Q: The target is a bacterial protein from Acetobacteraceae, with a 4-hydroxybenzoyl-CoA thioesterase family active site: MSDFARRFLVHWNDCDPARIVFHANFIRWMDEGFTDMTRARGVDFRALAEADPHFRGSPLVDLRCAFRAPARFGDMLEHRIAPPAFSGGRSFRLAHRFLLDDGTLVAEGEQTRIWGRDEGQGLRAVEMPDEIRARLAG

The starting design is a 77-residue minibinder: FRYREITIRPKDGDPAKAPVIRELIRRILAHQGDLDPYMNDDSPEGQAEARRLQRAFAERMERWAAELGVELIVIMD

Folding the sequences together gives this model.
């Protein structure tokens, strides 16, 4: 199993007054990278929702983000997501890292997500299908 | 003056409240530009005002978290 990785450019709109990335954008980028990873691994949330009207995707239930070094307008960032750490069949954790081209660790964090359904009683964590777990693991 | 770490989770550990985490994140991102007026003011007065606004923003995030039932833990330098 290997990391999922993507690269993107830091834009003006990503930065705070000091021309350093506004910290919440790493949180946004963790979500966007998860979506990119799931699509790359053949997990199609739209199709899953179409097949099951009670499916609610993979909601966040815990988020931690640590900021190690600044990233600035014009930097290229490499975003890496480690293979998911499954905790039973209903939840998993994703470790994220953001690196500059010179290898500097800019930020790292962890998402805890569940496999979600709502049958009218509120969102619940439910067992993930084995095929989906296998695809997310890469 | 920088944030070192942010933790966001449902206050009672209740997975049913997971959607409120996304709403908190949305609010934070929608107000990123509130600090832009001080971006290019390097004077002592400008820097003091930027710090004041950064603290006011942290307080606003705390108020949003309280409204939504979300635990927000911010560690600063």
């Amino acid at each position: 199993m290997s990391d999922f990785a993507r690269r993107f450019l830091v834009h003006w709109n990503d930065c705070d007054p000091a021309r350093i990335v506004f910290h919440a954008n790493f949180i946004r980028w963790m979500d966007e990278g998860f979506t990119d990873m799931t699509r790359a691994r053949g997990v199609d949330f739209r199709a899953l929702a179409e097949a099951d009207p009670h499916f609610r995707g993979s909601p966040l239930v815990d988020l931690r983000c640590a900021f190690r070094a600044p990233a600035r307008f014009g930097d290229m960032l490499e975003h890496r997501i480690a293979p998911p750490a499954f905790s039973g069949g209903r939840s998993f954790r994703l470790a994220h890292r953001f690196l500059l081209d010179d290898g500097t660790l800019v930020a790292e964090g962890e998402q805890t997500r569940i496999w979600g359904r709502d049958e009218g009683q509120g969102l619940r964590a439910v067992e993930m299908p084995d095929e989906i777990r296998a695809r997310l693991a890469g | 003056f920088r944030y070192r770490e942010i933790t966001i989770r449902p206050k009672d550990g209740d997975p049913a409240k997971a959607p409120v985490i996304r709403e908190l994140i949305r609010r934070i991102l929608a107000h990123q530009g509130d600090l832009d007026p001080y971006m290019n003011d390097d004077s002592p007065e400008g820097q003091a005002e930027a710090r004041r606004l950064q603290r006011a923003f942290a307080e606003r995030m705390e108020r949003w978290a309280a409204e939504l039932g979300v635990e927000l833990i911010v560690i600063m330098d």

How does it sit?

A: The structures and binding effects here are a prediction model's estimates, not measurements. The binder's first strand pairs with a target strand, making backbone hydrogen bonds to Leu63, Cys65 and Phe67. Its first helix runs across the target's Ala24, Ile27 and Arg28 and reaches a loop carrying Pro17 and Phe22. Each candidate is made from the current lead and compared with it.

Q: What does Y3R do?

A: The binder's Tyr3, just before the strand, rests against the target's His23 and Phe67. With arginine, predicted binding is sharply reduced. The new side chain lies by the target's Arg68 instead, probably trading a good aromatic fit for repulsion between positive charges.

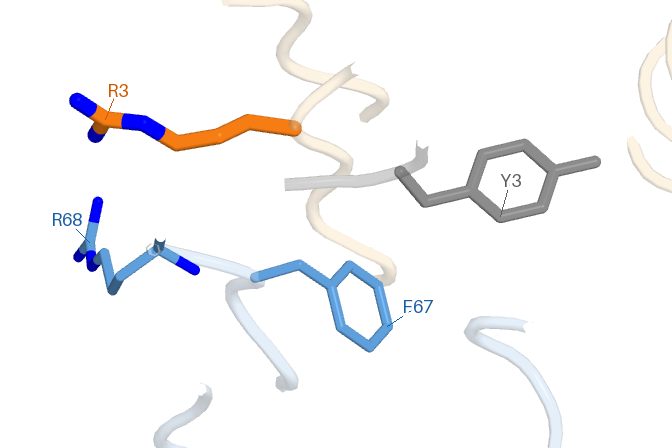
Y3R near the target's Phe67 and Arg68, with the old binder laid onto the new pose, the old side chain gray, the new orange and target residues blue. Here and below, any dashes link polar atoms that lie close in one sampled model; the discussion ignores those that don't recur across predictions.

Q: And E5Q/I21W/I25Q?

A: On the binder's strand, Glu5 lies against the target's Arg64 and Ala66; on its helix, Ile21 meets target Leu60 and Val61, and Ile25 meets target Ile27. This candidate ranks lower. Gln5 keeps the same neighbours, Trp21 extends to target Asp62 and Leu63, and Gln25 turns to target Arg28. The binder's Arg9 loses its salt bridge to target Asp62. Added bulk or lost hydrophobic contact could be responsible, but the changes cannot be separated.

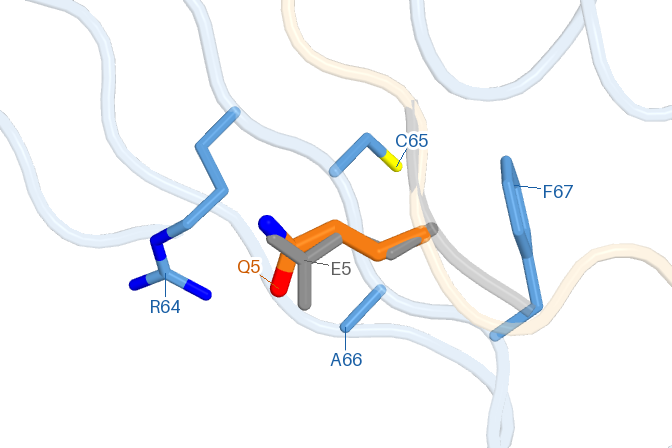
E5Q with the target's Arg64, Cys65, Ala66 and Phe67.

Q: How does I8Y fare?

A: The binder's Ile8 meets the target's Leu63 through both backbone and side chain. Tyrosine comes out behind in the prediction. It keeps those contacts and reaches target Ile27, while the binder's Gln32 loses a hydrogen bond to the target's Cys15 backbone. The larger ring may nudge the helix out of place.

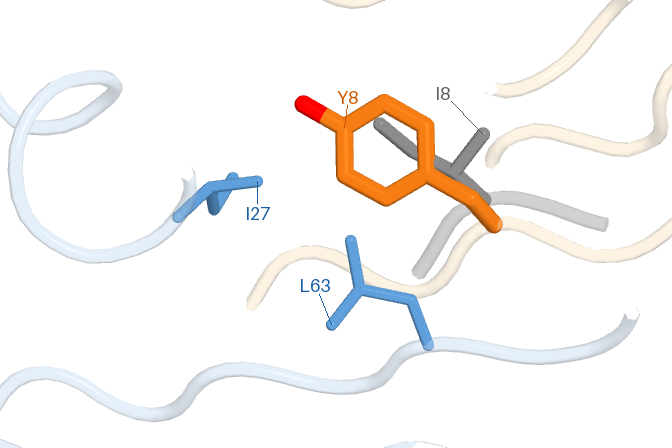
I8Y with the target's Ile27 and Leu63.

Q: What about E5R?

A: This replaces the binder glutamate that lies against the target's Arg64 and Ala66. It is predicted to weaken binding greatly. Arg5 only grazes target Arg64, Cys65 and Phe67, and a positive charge beside Arg64 is the likely trouble.

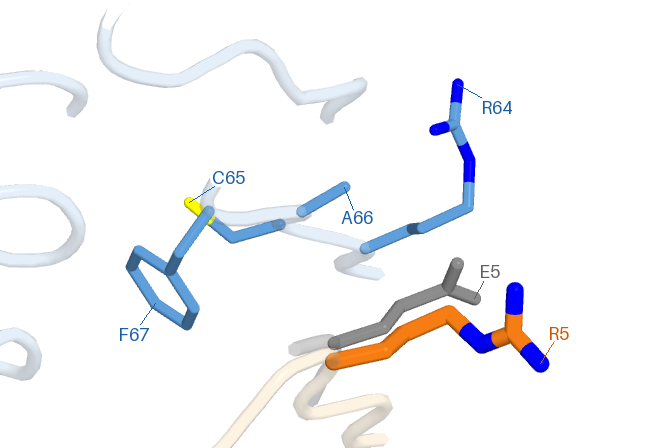
E5R with the target's Arg64, Cys65, Ala66 and Phe67.

Q: And the pair E5R/L29M?

A: Alongside that same strand change, this replaces the binder's Leu29, a helix residue touching the target's Ala24, Asn25 and Arg28. The candidate ranks far lower, and its placement is too uncertain to read contacts from. E5R is damaging by itself, so little can be said about methionine.

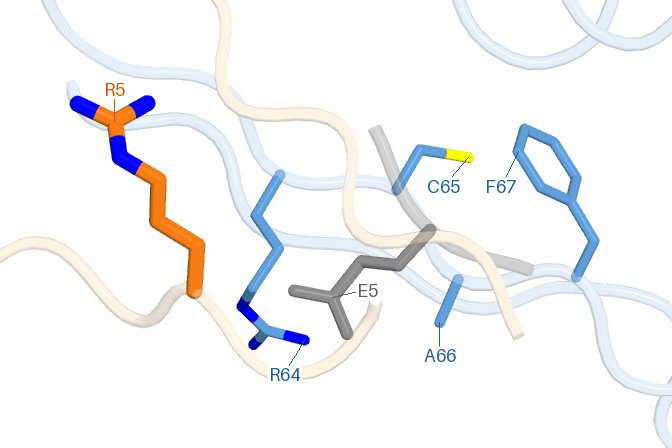
E5R near the target's Arg64, Cys65, Ala66 and Phe67, with the variant laid onto the earlier design's pose.

Q: What happens with Y3I/E5L?

A: The binder's Tyr3 covers target His23 and Phe67, and its Glu5 covers target Arg64 and Ala66. Predicted binding is essentially unchanged, so the starting design remains the current lead. Both replacements keep those partners, and Ile3 adds a backbone hydrogen bond to His23, though a few contacts elsewhere fade. Apparently neither the ring nor the negative charge is indispensable.

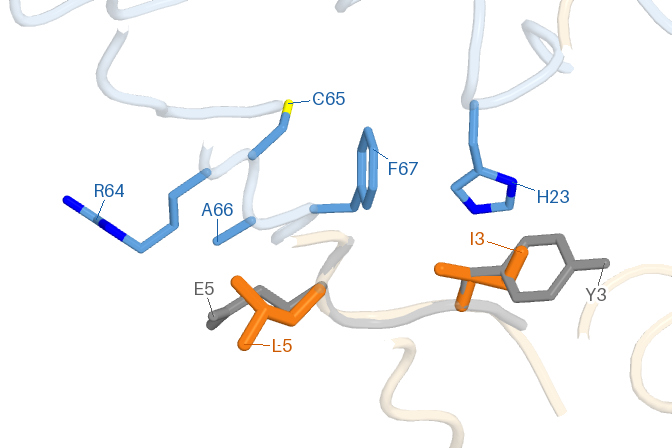
Y3I and E5L with the target's His23, Arg64, Cys65, Ala66 and Phe67.

Q: What does A16S do?

A: The binder's Ala16, early in the first helix, just brushes the target's Leu123. Serine comes out ahead in the prediction, and this becomes the current lead. It touches Leu123 just as lightly, so the contacts do not explain the gain.

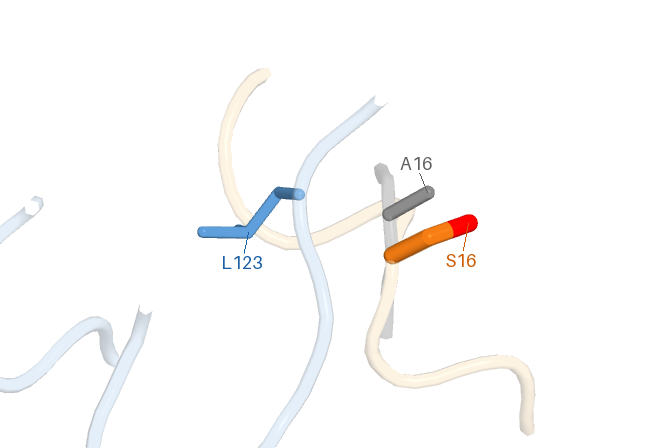
A16S with the target's Leu123.

Q: How about R4E/L29F?

A: The binder's Arg4 pairs through its backbone with target Phe67, and its Leu29 sits against target Ala24 and Arg28. Predicted binding is heavily reduced, and the binder has no reliable docked position. Phenylalanine may be too large for that spot, but the charge reversal could also be responsible.

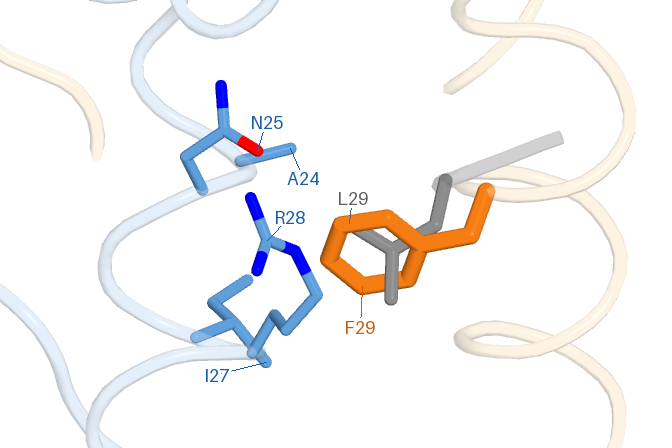
L29F with the target's Ala24, Asn25, Ile27 and Arg28.

Q: And T7A?

A: The binder's Thr7, in the pairing strand, has only slight contact with the target's Leu63 and Arg64. The candidate ranks lower. Ala7 does rest against Arg64, so lost contact is no clear explanation. Branched residues like threonine favor strands, and alanine may hold this one less well.

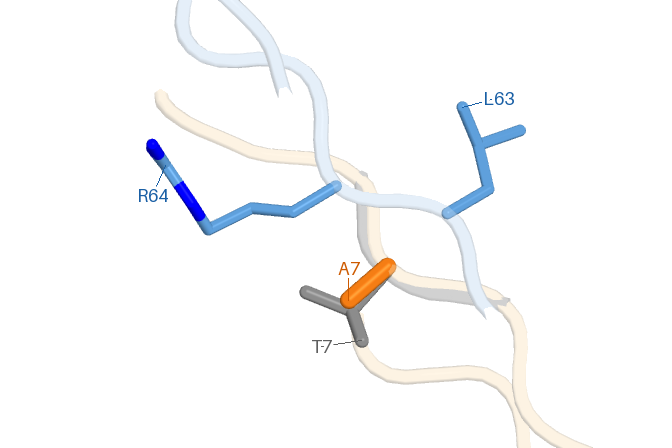
T7A with the target's Leu63 and Arg64.

Q: What comes of R22Q/Q32K?

A: Both are in the binder's first helix. Its Arg22, bridged to target Asp31 at the start, has no consistent partner in the current lead. Its Gln32 touches target Phe22 and hydrogen bonds to Asn25. The pair is predicted to strengthen binding greatly and becomes the current lead.

Gln22 stays free, while Lys32 lies along Phe22 and hydrogen bonds to the target's Cys15 backbone. Elsewhere, the binder's Glu5 gains a salt bridge to target Arg64, and its Leu35 meets target Pro17. Lysine plausibly suits this loop, offering a hydrocarbon stem to the ring and a charged tip to a carbonyl, though neither change is tested alone.

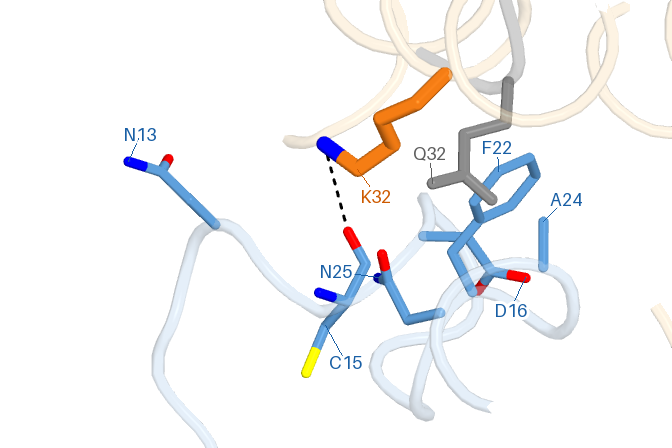
Q32K with the target's Asn13, Cys15, Asp16, Phe22, Ala24 and Asn25.

Q: And P10A/K17Q/H31Q?

A: The binder's Pro10, just past the strand, grazes target Val61. In its helix, Lys17 has no regular partner and His31 skims target Phe22. This candidate ranks higher and is carried forward as the current lead.

Ala10 makes a backbone hydrogen bond with Val61, while the two glutamines add no contact. The binder's Ala18 also reaches target Pro59, its Ile25 reaches Leu63, and its Gln54 hydrogen bonds to Asp16. Alanine has the backbone NH that proline lacks, so longer strand pairing is a plausible reason, but the credit belongs to the set.

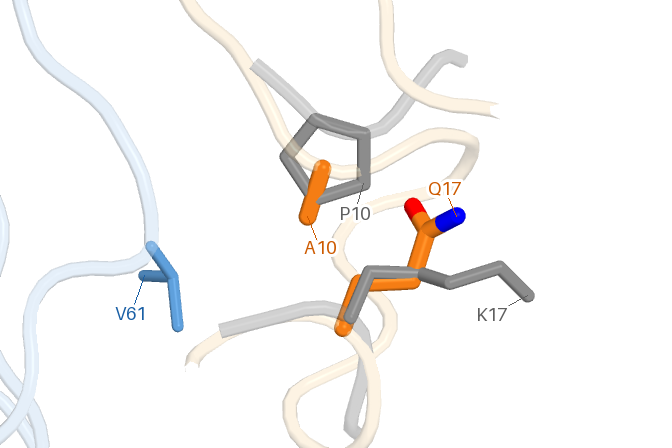
P10A and K17Q, with the target's Val61.

Q: What about I8L/S16T?

A: The binder's Ile8 pairs with the backbone of target Leu63, and its Ser16 lightly touches target Leu123. The candidate ranks about level and is not kept. Leu8 adds side-chain contact with Leu63 as the binder's Ile25 loses it, perhaps an even exchange. Thr16 behaves like serine.

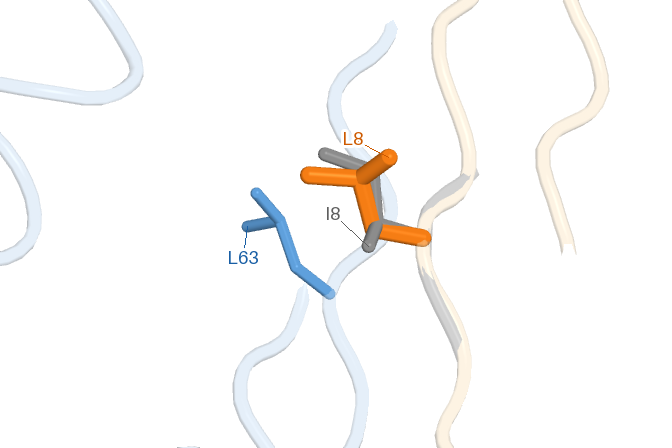
I8L with the target's Leu63.

Q: And R4K?

A: The binder's Arg4 bonds to the backbone of target Phe67, with its charge now near target Arg68. Predicted binding hardly moves, and the current lead stays. Lys4 keeps the backbone bond, which probably matters more than the side chain.

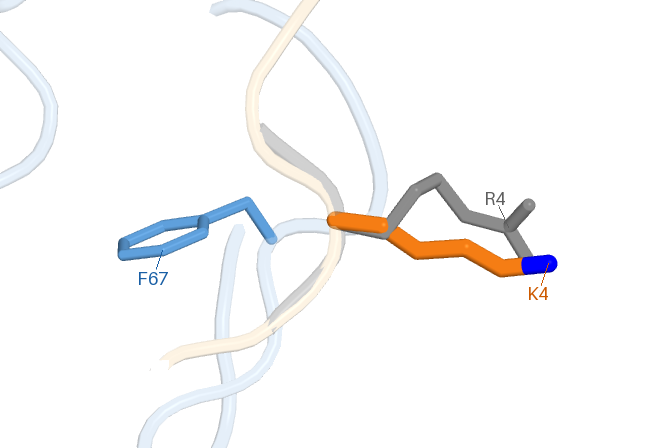
R4K with the target's Phe67.

Q: How does I28E/L35I do?

A: On the binder's helix, Ile28 is only in glancing contact with target Phe22 and Ala24, while Leu35 rests on target Pro17 and Phe22. The prediction is about even, so neither change is kept. Glu28 hydrogen bonds to target His23, and Ile35 retains both partners and adds target Asp16. The binder's Arg2 gains a salt bridge to Asp16 as its Gln54 loses close contact there. These differences may simply offset each other.

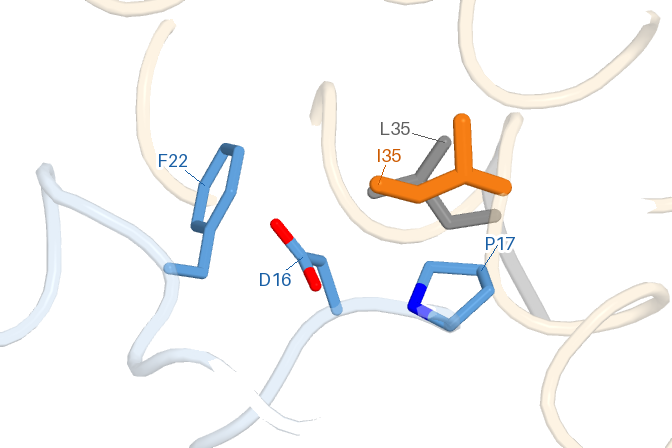
L35I with the target's Asp16, Pro17 and Phe22.

Q: What does R4Q/L35A/Y38K do?

A: The binder's Arg4 pairs with target Phe67, its Leu35 covers target Pro17 and Phe22, and its Tyr38 also leans on Pro17. The candidate falls far behind in the prediction. Gln4 keeps the backbone bond, but Ala35 and Lys38 no longer engage the target. The binder's Lys32 and Met39 also lose contacts around target Cys15. Stripping the hydrophobic cover from this loop is the likeliest cause, though no change is isolated.

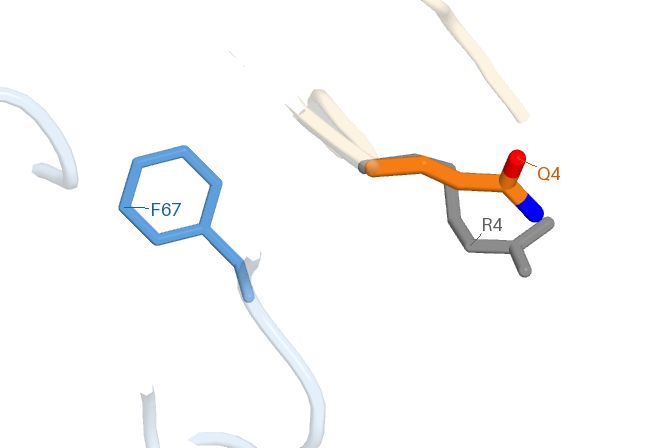
R4Q with the target's Phe67.

Q: And N40W?

A: The binder's Asn40, in the loop after the first helix, makes faint contact with target Trp12. Predicted binding is greatly reduced. Trp40 settles against the target's stretch from Phe67 to Pro70, while the binder's Pro19, Leu35 and Tyr38 each lose contact with a target partner. The big ring seems to gain its new site at the expense of the existing fit.

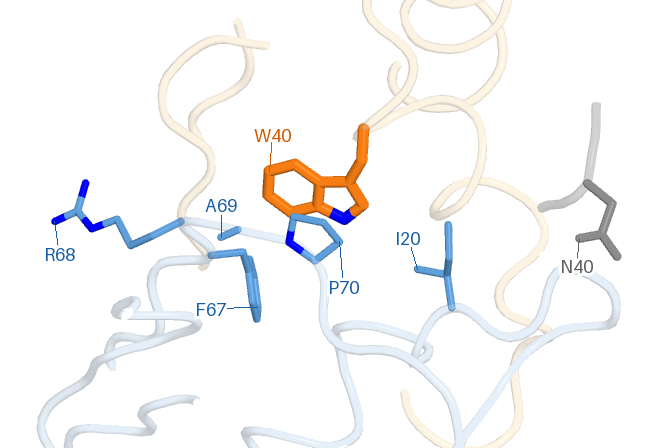
N40W near the target's Ile20, Phe67, Arg68, Ala69 and Pro70, with the old binder laid onto the new pose.

Q: What about R4H/L29I?

A: The binder's Arg4 holds the backbone of target Phe67, and its Leu29 touches target Ala24 and Arg28. Predicted binding is about the same, leaving the current lead in place. His4 and Ile29 preserve those contacts, suggesting that position 4 tolerates some variety and position 29 accepts a similar aliphatic residue.

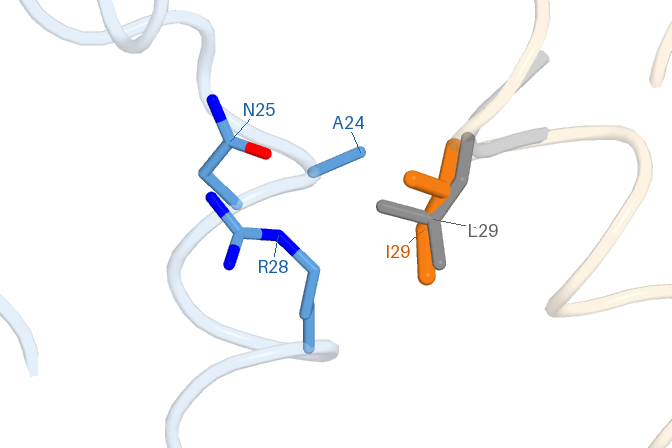
L29I with the target's Ala24, Asn25 and Arg28.

Q: And L29K?

A: This replaces the binder leucine lying against target Ala24 and Arg28. It is predicted to weaken binding severely. Lys29 stays by Arg28 and forms a salt bridge with target Asp31, but leaves Ala24, and the whole binder shifts. Its Lys32 loses target Cys15 and Phe22, and its Arg9 loses the bridge to target Asp62. The new charge pair probably cannot repay the lost seating.

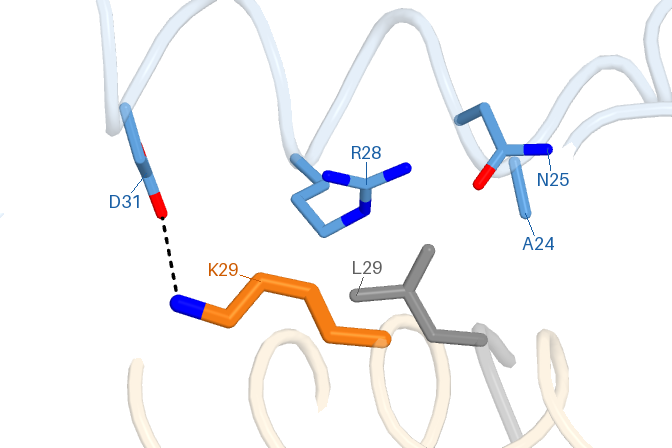
L29K with the target's Ala24, Asn25, Arg28 and Asp31.

Q: Which design is best overall?

A: The one carrying P10A/A16S/K17Q/R22Q/H31Q/Q32K, which ranks far higher than the start and has a confidently predicted interface: FRYREITIRAKDGDPSQAPVIQELIRRILAQKGDLDPYMNDDSPEGQAEARRLQRAFAERMERWAAELGVELIVIMD

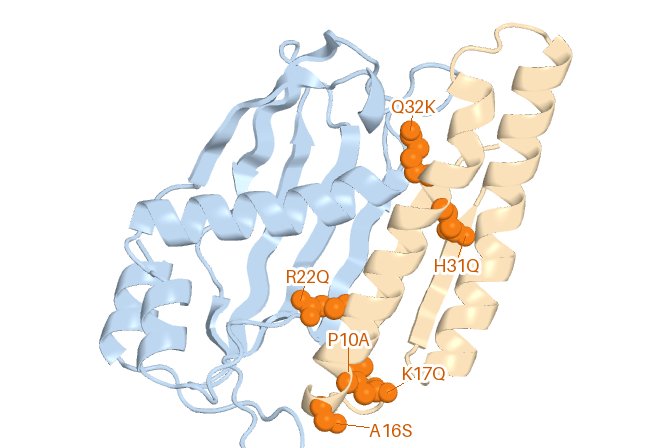
The whole final complex, with the target pale blue, the binder pale orange and side chains that differ from the start as orange spheres.

Q: So what does this target want from a binder?

A: The predictions favor a strand whose positions 4, 6, 8 and 10 pair with the backbones of target Phe67, Cys65, Leu63 and Val61. On the binder, that goes with tyrosine or isoleucine at 3, glutamate or perhaps leucine at 5, threonine at 7, isoleucine or leucine at 8, Arg9 facing target Asp62, and alanine at 10.

Along the binder's helix, they favor serine or threonine at 16 and aliphatic side chains at 21, 25 and 29. Lys32, together with Gln22, accompanies the largest predicted gain, and the binder's Leu35, Tyr38 and Met39 give hydrophobic cover to the target's Pro17 loop.

They disfavor arginine at binder positions 3 and 5, near the target's own arginines, as well as lysine at 29, tyrosine at 8, tryptophan at 40 and, less certainly, loss of the cover over Pro17. A new contact does not seem worth having if it unseats the rest of the interface.